Client: The target is a PEP-CTERM protein-sorting domain-containing protein from Oxalobacteraceae, possibly just one domain of it, and the design is an 89-residue minibinder.

Target sequence: MNFKAIAVAAALLASAGAHADNYVVDLTGGPTNWTGGFTATHGAGNFTDTFTFTNFSGKGLAAGFAANYAYKGHDINFTSATLNGITLDLTNTGKESAVRFEDLAVNGPLTLIVSGVSIGSASYSGTLDLVAAPVPEPTTYGMMLGGMGLLAFVARRRKQG

Starting binder: DFIARFRERMAIFVAPPGEDPERILDRSAELALRFLRFLRERGRPITSDSLYDFFDEVEDEGEEVLPEVQNLVFQFFFGEGAEDAAALQ

Structure prediction before any mutation:
Amino acid sequence: MNFKAIAVAAALLASAGAHADNYVVDLTGGPTNWTGGFTATHGAGNFTDTFTFTNFSGKGLAAGFAANYAYKGHDINFTSATLNGITLDLTNTGKESAVRFEDLAVNGPLTLIVSGVSIGSASYSGTLDLVAAPVPEPTTYGMMLGGMGLLAFVARRRKQG
Amino acid sequence: DFIARFRERMAIFVAPPGEDPERILDRSAELALRFLRFLRERGRPITSDSLYDFFDEVEDEGEEVLPEVQNLVFQFFFGEGAEDAAALQ
């Protein structure tokens, strides 16, 4: 028995069953409020979709809702969903399957990964909304207040002088 | 104009990675409008069940409803930013 040949066959079967679909979604709006939308369609079987969101990188709060509406044999059951590696809540019912998140803290580019099982030919769609955090330096308020004080001090000396 | 509002709001869903975005968007807008007429004629509210019955009627008439289209119609009425049901009816 050749164990190397068995391991190679197992690896090939795993590769054949795991297709990664990659999507690029342009976020629009800004500079504070960003939004993006997407649709994915699959035939029967397992899937993993990776959505890379562009035009924003930084700190913010993300919210999203993605869903499949089950009509007859056109149904999706989600098995996993993450945003930047953070596990998201899933709902799978006989009528609807959904991924939902609100006020999720993010930092950096956004990547949404959704895995599931399609029954028949099925589709899901959704949106991601982002409220970008202000990016002031930690000392911005202190620098502004201190700067105003310094300016007032300098101005008083010039008038007296 | 309902069709213009539908297209404006829902276009973001069919931008890449979607295929054939104009066809999906046009068909979805048409069916969304027909769904509202279907409800008005029957005095029914916008619900998941009434949408299901509407798609049954469309298919009984010999029209195929693609999964992308049914999902987009669903998102218009029940997804984020959905208009108030009373305002639509």
């Amino acid at each position: 028995m050749n164990f190397k040949a068995i391991a190679v066959a197992a690896a090939l079967l795993a590769s054949a069953g795991a297709h990664a679909d990659n999507y690029v979604v342009d976020l629009t709006g800004g500079p504070t409020n960003w939004t993006g939308g997407f649709t994915a369609t699959h035939g029967a079987g397992n899937f993993t979709d990776t959505f890379t969101f562009t035009n924003f990188s930084g700190k913010g709060l993300a919210a999203g809702f993605a869903a499949n509406y089950a009509y007859k044999g056109h149904d999706i059951n989600f098995t996993s969903a993450t945003l930047n590696g953070i596990t998201l809540d899933l709902t799978n019912t006989g009528k609807e399957s959904a991924v939902r998140f609100e006020d999720l803290a993010v930092n950096g580019p956004l990547t949404l990964i959704v895995s599931g099982v399609s029954i028949g030919s099925a589709s899901y769609s959704g949106t991601l909304d982002l409220v970008a955090a202000p990016v002031p330096e930690p000392t911005t308020y202190g620098m502004m207040l201190g700067g105003m004080g310094l300016l007032a001090f300098v101005a008083r000396r010039r008038k007296q002088g | 104009d309902f069709i213009a509002r539908f297209r404006e709001r829902m276009a973001i869903f069919v931008a890449p990675p979607g295929e054939d975005p104009e066809r999906i968007l046009d068909r979805s807008a048409e069916l969304a409008l027909r769904f509202l007429r279907f409800l008005r004629e029957r005095g029914r509210p916008i619900t998941s069940d009434s949408l299901y019955d509407f798609f049954d009627e469309v298919e009984d008439e010999g029209e195929e409803v693609l999964p992308e289209v049914q999902n987009l119609v669903f998102q218009f009425f029940f997804g984020e930013g959905a208009e108030d049901a009373a305002a639509l009816q």

Where does the binder sit?

Consultant: Against the target's strands, around Gly37 to Thr41, Phe65 to Tyr69 and Ala122 to Gly126, and against the loop carrying Tyr71 and Lys72. The structures are computed, and every effect on binding comes from a calculation, not an experiment. Each trial is compared with the parent, the best design up to that point.

Client: The first trial puts glutamate in place of Phe13, in a binder loop, and aspartate in place of Gln75, on helix 4. What do the old residues touch?

Consultant: Phe13 hydrogen-bonds through its backbone to the target's Thr39 and rests on Ser125, Gly126 and Thr127. Gln75 lies against the target's Phe65 and hydrogen-bonds to Ser125. The variant ranks far lower, with no reliable placement on the target. Two negative charges facing uncharged residues may be costly, but this trial cannot divide the blame.

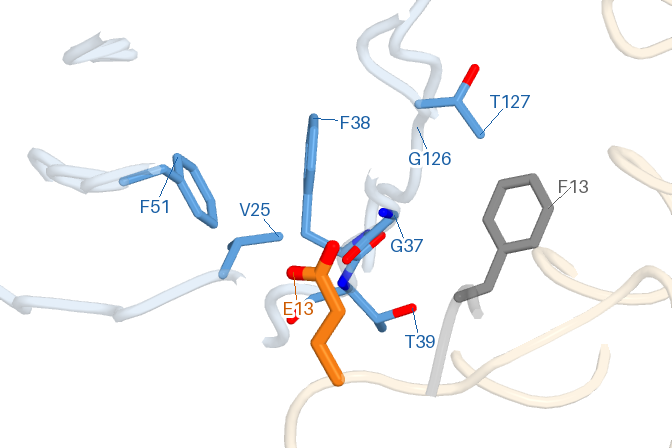
Glutamate in place of Phe13, overlaid on the parent's pose near the target's Gly37, Thr39 and Thr127, with the old side chain gray, the new one orange and target residues blue. Dashes in these pictures mark polar contacts in a single prediction; the discussion ignores those that don't recur across predictions.

Client: What about tryptophan in place of Pro67, on helix 4, with arginine in place of Glu80, in the following loop?

Consultant: Pro67 touches the target's His74 and Ala122, while Glu80 meets Phe65 and forms a salt bridge with Arg100. This pair also ranks far lower. Tryptophan reaches the target's Tyr71 and Ser123 as well, and arginine pairs with Asp129, but the binder shifts and loses contacts with Tyr69. Either the bulky ring or the charge reversal near Arg100 could be responsible.

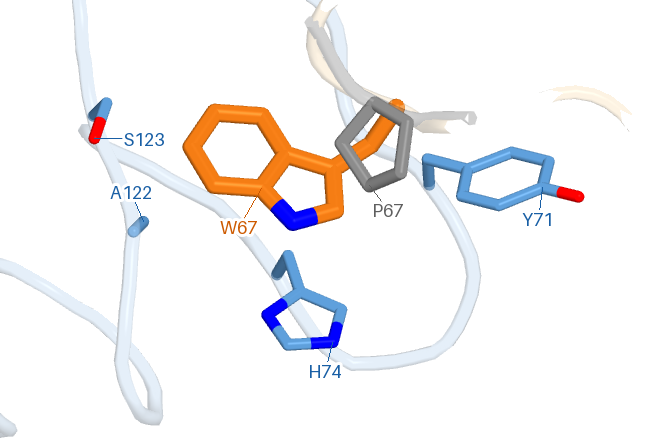
Tryptophan in place of Pro67 beside the target's Tyr71, His74, Ala122 and Ser123, with the old binder overlaid on the new pose.

Client: And lysine in place of Gln75, alone?

Consultant: That replaces the amide bonded to the target's Ser125. The design ranks far lower, and no dependable pose emerges. Glutamine can both donate and accept hydrogen bonds, whereas lysine only donates and brings a charge that this spot probably accommodates poorly.

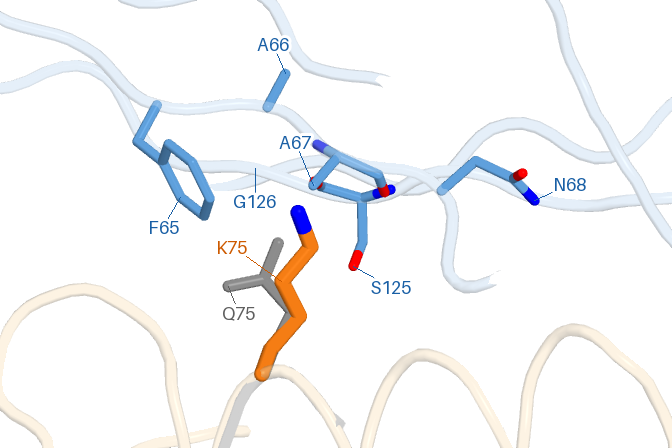
Lysine in place of Gln75, overlaid on the parent's pose near the target's Phe65, Ala67 and Ser125.

Client: How does leucine in place of Ile12 fare?

Consultant: Ile12, in the binder loop, lies across the target's Thr35, Gly36 and Gly37. Leucine ranks lower. It keeps the glycine contacts but loses Thr35, and the binder's neighbouring Phe13 gives up a hydrogen bond to the target's Thr39. Isoleucine branches closer to the backbone, which may suit an extended chain lying along a strand.

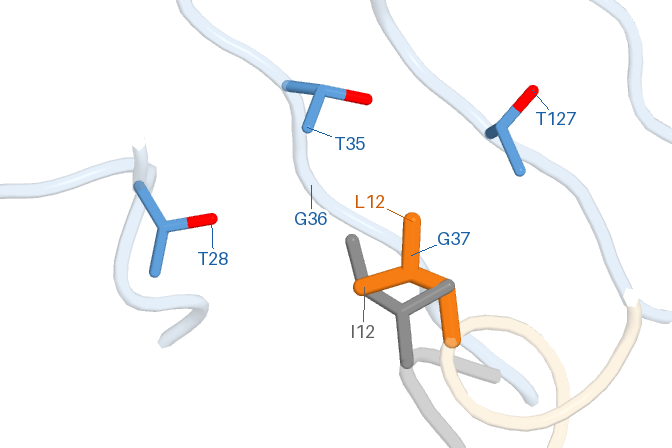
Leucine in place of Ile12, near the target's Thr35, Gly36 and Gly37.

Client: Next is asparagine in place of Phe13.

Consultant: Phenylalanine there covers the target's Ser125 to Thr127, with its backbone bonded to Thr39. With asparagine the design ranks higher and becomes the parent. The pose shifts: Asn13 touches the target's Val25, hydrogen-bonds to the backbone of Asp26 and Gly37, and pairs its own backbone with Gly37. The binder's Ile12 and Val14 now both reach the target's Phe38. A small, neutral amide seems well suited to these exposed backbone groups, which a phenyl ring cannot hydrogen-bond with.

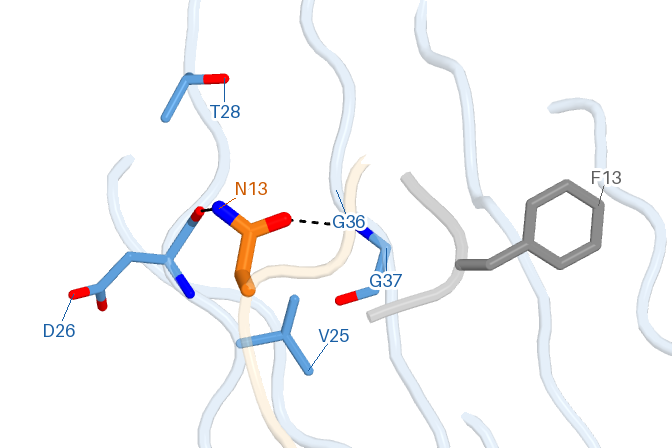
Asparagine in place of Phe13 near the target's Val25, Asp26 and Gly37, with the old binder overlaid on the new pose.

Client: On that parent, what does glutamine in place of Asn71 do?

Consultant: The binder's Asn71, on helix 4, hydrogen-bonds to the target's backbone at Ala67, Ser123 and Ser125, and touches Tyr124. The mutation ranks lower. Glutamine bonds to the backbone of Tyr69 instead and lies against Asn68 and Ser123. The chemistry is the same, so the extra carbon likely carries the amide past its former partners.

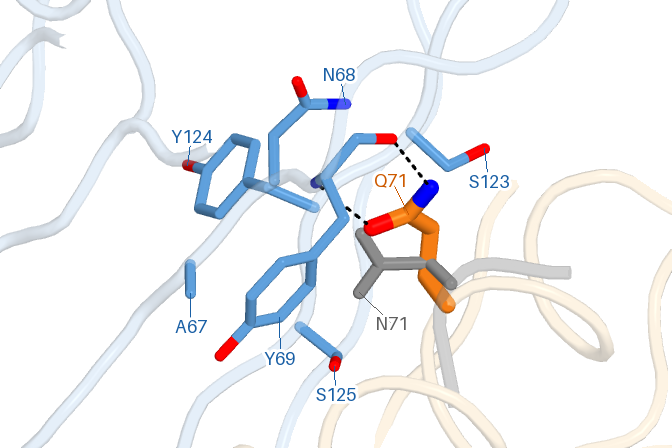
Glutamine in place of Asn71, among the target's Ala67, Asn68, Tyr69, Ser123 and Ser125.

Client: And aspartate in place of Gln75, this time by itself?

Consultant: In this parent Gln75 rests on the target's Phe65 and Tyr69 and bonds to the backbone of Ser125. The result ranks far lower. Aspartate holds no lasting contact, and the binder moves. Taken with lysine, this suggests that the position needs both glutamine's reach and its neutrality.

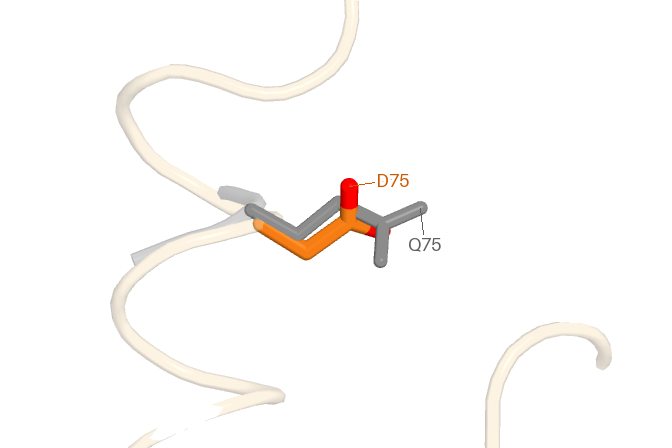
Aspartate in place of Gln75, with the old binder overlaid on the new pose.

Client: Two loop mutations now: glutamine in place of Ala15 and serine in place of Glu19.

Consultant: Ala15 only grazes the target's Tyr23 and Thr39, and Glu19 has no consistent partner. Together the mutations rank far lower. Ser19 stays unengaged, while Gln15 bonds to the backbone of the target's Gly37 and touches Phe38. The pose shifts, pulling the binder's Ile12 off those residues and breaking Asn13's bond to the target's Asp26. Glutamine may be competing with its neighbours, though serine's share is unknown.

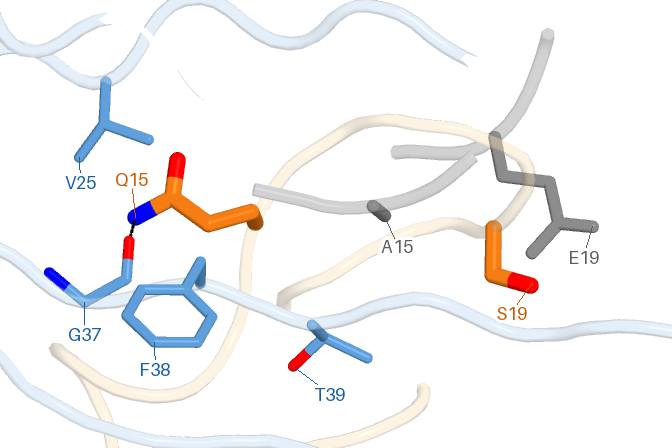
Glutamine in place of Ala15 and serine in place of Glu19, with the target's Val25, Gly37, Phe38 and Thr39.

Client: What happens with methionine in place of Gln70?

Consultant: Gln70, on helix 4, lies against the target's Tyr71 and hydrogen-bonds to the backbone of Tyr69. Methionine ranks far lower. It still touches Tyr71 but cannot make that bond, and the binder's Asn71 loses its bond to the backbone of the target's Ser125. A long side chain without a polar tip appears insufficient here.

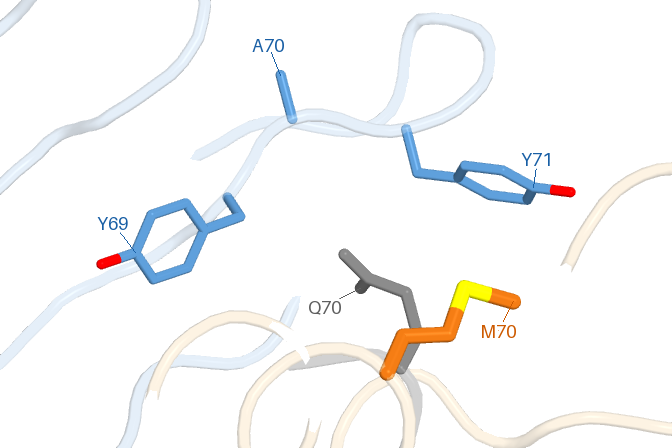
Methionine in place of Gln70, beside the target's Tyr69, Ala70 and Tyr71.

Client: Then glycine in place of Pro16, together with arginine in place of Gln70?

Consultant: Pro16, in the binder loop, sits on the target's Thr39, Ala40 and Thr41, and Gln70 touches Tyr69 and Tyr71 as before. This combination ranks higher, so both mutations join Asn13 in the parent. Gly16 just brushes the target's Thr39, and Arg70 lies against Tyr71. The binder's Glu59 also engages that tyrosine, while Asn71 trades backbone bonds at the target's Ser123 and Ser125 for one at Tyr69. Arginine's flat, charged tip may suit the aromatic ring, and glycine may relax the loop, but neither can be credited alone.

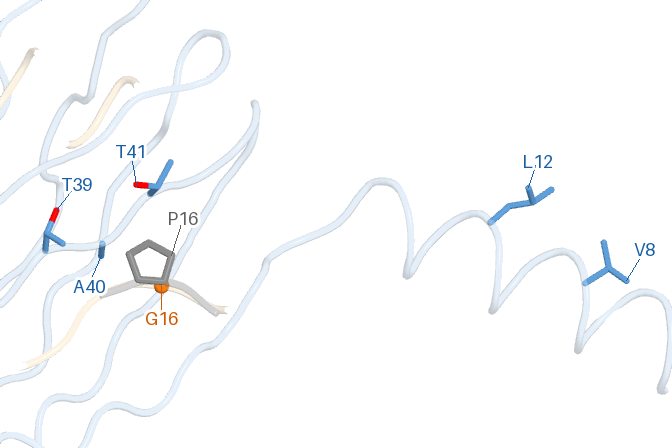
Glycine in place of Pro16, near the target's Thr39, Ala40 and Thr41.

Client: How about glutamine in place of both Ala15 and Asn71?

Consultant: Ala15 still skims the target's Tyr23 and Thr39. Asn71 now bonds to the target's backbone at Ala67 and Tyr69 and touches Ser123. The double mutation ranks far lower. Neither glutamine finds a stable partner, and the shifted binder loses loop contacts with the target's Val25, Gly37 and Phe38. Both positions may favor shorter side chains, though only position 71 has been tested alone.

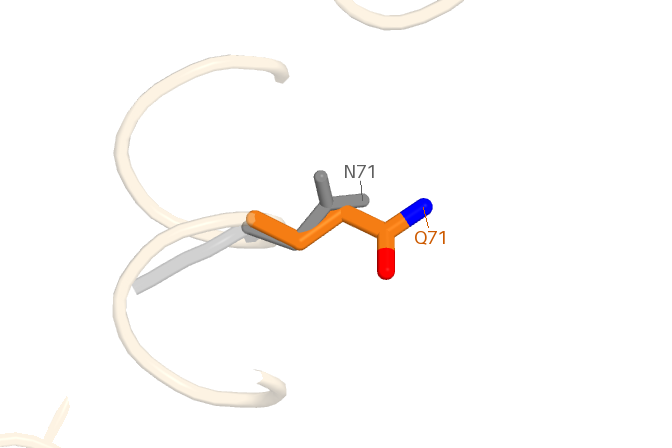
Glutamine in place of Asn71, with the old binder overlaid on the new pose.

Client: And glutamine in place of Asn71 with lysine in place of Gln75?

Consultant: Those are the helix 4 amides that bond to the target's backbone at Ala67, Tyr69 and Ser125. Changing both ranks far lower. The binder adopts a different pose, with neither new residue keeping hold of the target. Each mutation ranks lower alone on an earlier parent, so both plausibly contribute.

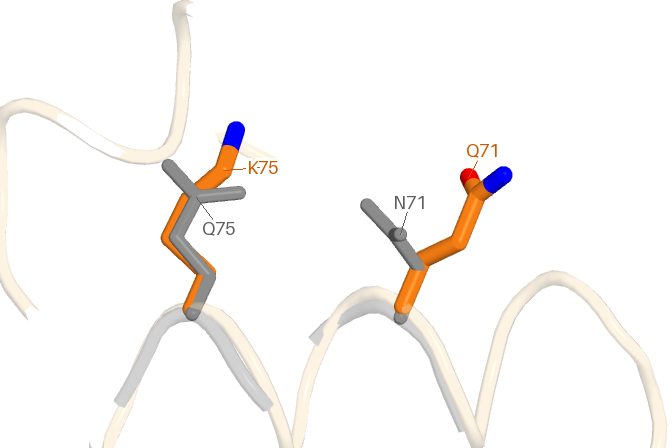
Glutamine in place of Asn71 and lysine in place of Gln75, with the old binder overlaid on the new pose.

Client: Suppose glutamine in place of Asn71 comes with glutamine in place of Ser48?

Consultant: Ser48, on helix 3, makes no regular contact in this parent, and Asn71 has the backbone bonds just described. The variant ranks far lower. Neither glutamine settles on the target, the pose moves, and the binder's Gln75 leaves the target's Tyr69. Losing Asn71's bonds is a likely cause; the contacts reveal little about position 48.

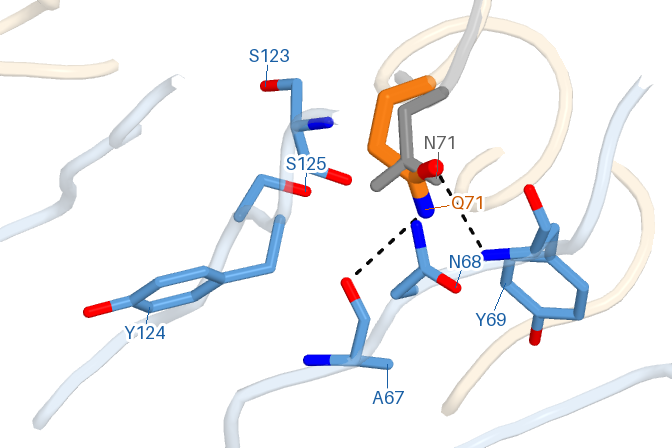
Glutamine in place of Asn71, near the target's Ala67, Tyr69 and Ser123.

Client: What of lysine in place of Asn13 and aspartate in place of Glu59?

Consultant: Asn13 bonds to the target's Asp26 and Gly37 and touches Val25. Glu59, on helix 3, hydrogen-bonds to the target's Tyr71 and forms a salt bridge with Lys72. This design ranks far lower. Aspartate keeps glutamate's contacts, but lysine touches only the target's Thr127, and the binder's Ile12 and Val14 come off Phe38 as the pose shifts. That points toward the loss of asparagine, without isolating it.

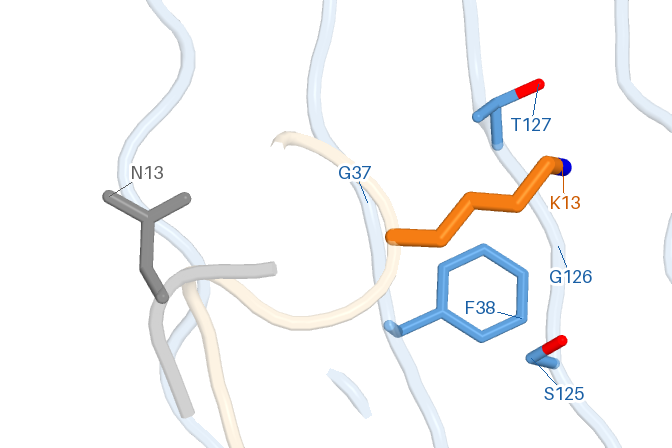
Lysine in place of Asn13 near the target's Gly37, Phe38 and Thr127, with the old binder overlaid on the new pose.

Client: And glycine in place of Arg70?

Consultant: Arg70 leans on the target's Tyr71. Without that side chain, the design ranks far lower. Glycine makes no sustained contact, and the binder's Glu68 loses its hydrogen bond to the target's Thr41. Besides uncovering the tyrosine, glycine may loosen helix 4.

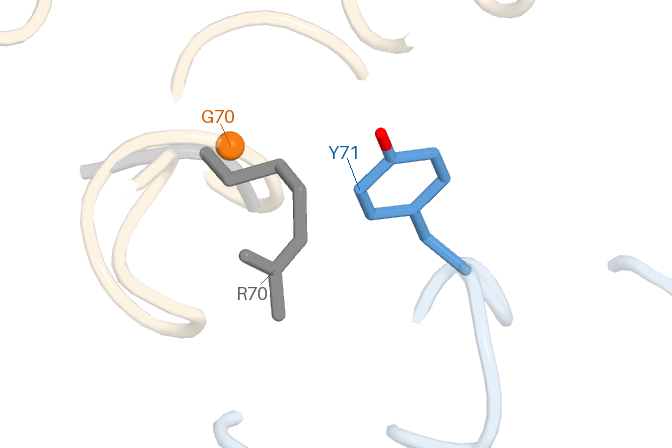
Glycine in place of Arg70, beside the target's Tyr71.

Client: How does threonine in place of Pro67 do?

Consultant: In this parent Pro67 only lightly meets the target's Thr41 and Ser121 to Ser123. Threonine ranks far lower, leaving no trustworthy pose. Such faint contacts do not explain this; proline's rigid ring may help set the start of helix 4.

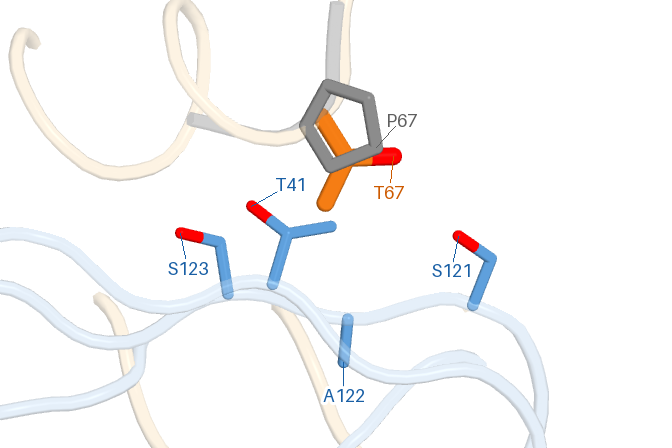
Threonine in place of Pro67, overlaid on the parent's pose near the target's Thr41, Ser121, Ala122 and Ser123.

Client: And threonine in place of Ala11?

Consultant: Ala11, in the binder loop, hardly reaches the target's Gly37. The mutation ranks far lower. Threonine gains no firm contact, the pose shifts, and the binder's Ile12 and Asn13 lose contacts with the target's Val25, Gly37 and Phe38. A branched side chain here probably disturbs how the loop lies.

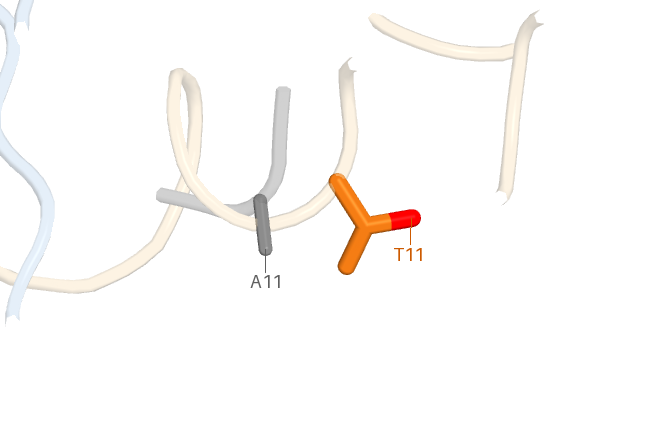
Threonine in place of Ala11 in the binder loop.

Client: Which design is best overall?

Consultant: The one with asparagine in place of Phe13, glycine in place of Pro16 and arginine in place of Gln70. It ranks far higher than the start, and its interface is predicted with confidence.

Final binder: DFIARFRERMAINVAGPGEDPERILDRSAELALRFLRFLRERGRPITSDSLYDFFDEVEDEGEEVLPEVRNLVFQFFFGEGAEDAAALQ

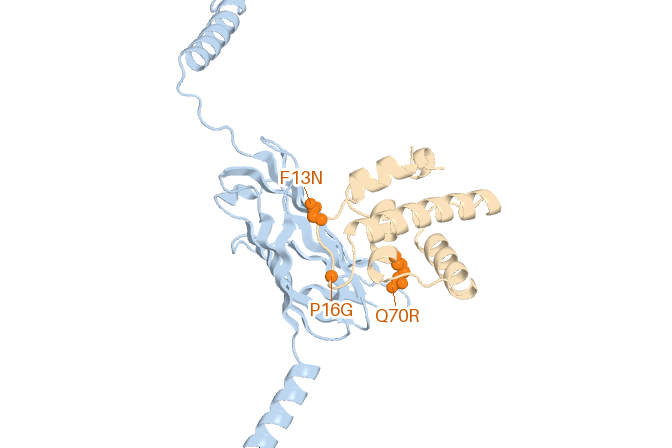
The whole final complex, with the target pale blue, the binder pale orange and side chains that differ from the start as orange spheres.

Client: So what does this target want from a binder?

Consultant: The predictions favor a loop paired with the target's backbone at Gly37 and Thr39, with isoleucine at binder position 12, a small neutral amide at 13 and valine at 14 against the target's Tyr23 and Phe38. On helix 4 they favor two amides of particular lengths: Asn71 for the target's Ala67 and Tyr69 backbone, and Gln75 for Phe65, Tyr69 and Ser125.

The target's Tyr71 is surrounded by the binder's Tyr52, Phe55, Glu59 and Arg70, with position 70 apparently needing a long, polar-tipped side chain. The binder's acidic Asp56 and Glu59 meet the target's Lys72, and Glu80 meets Arg100, though none of these is tested alone.

The predictions argue against either charge at binder position 75, a longer amide at 71, methionine or glycine at 70, leucine at 12 and threonine at 11 or 67. Charges at 13 and glutamine at 15 also look unfavorable, but only on the evidence of paired mutations.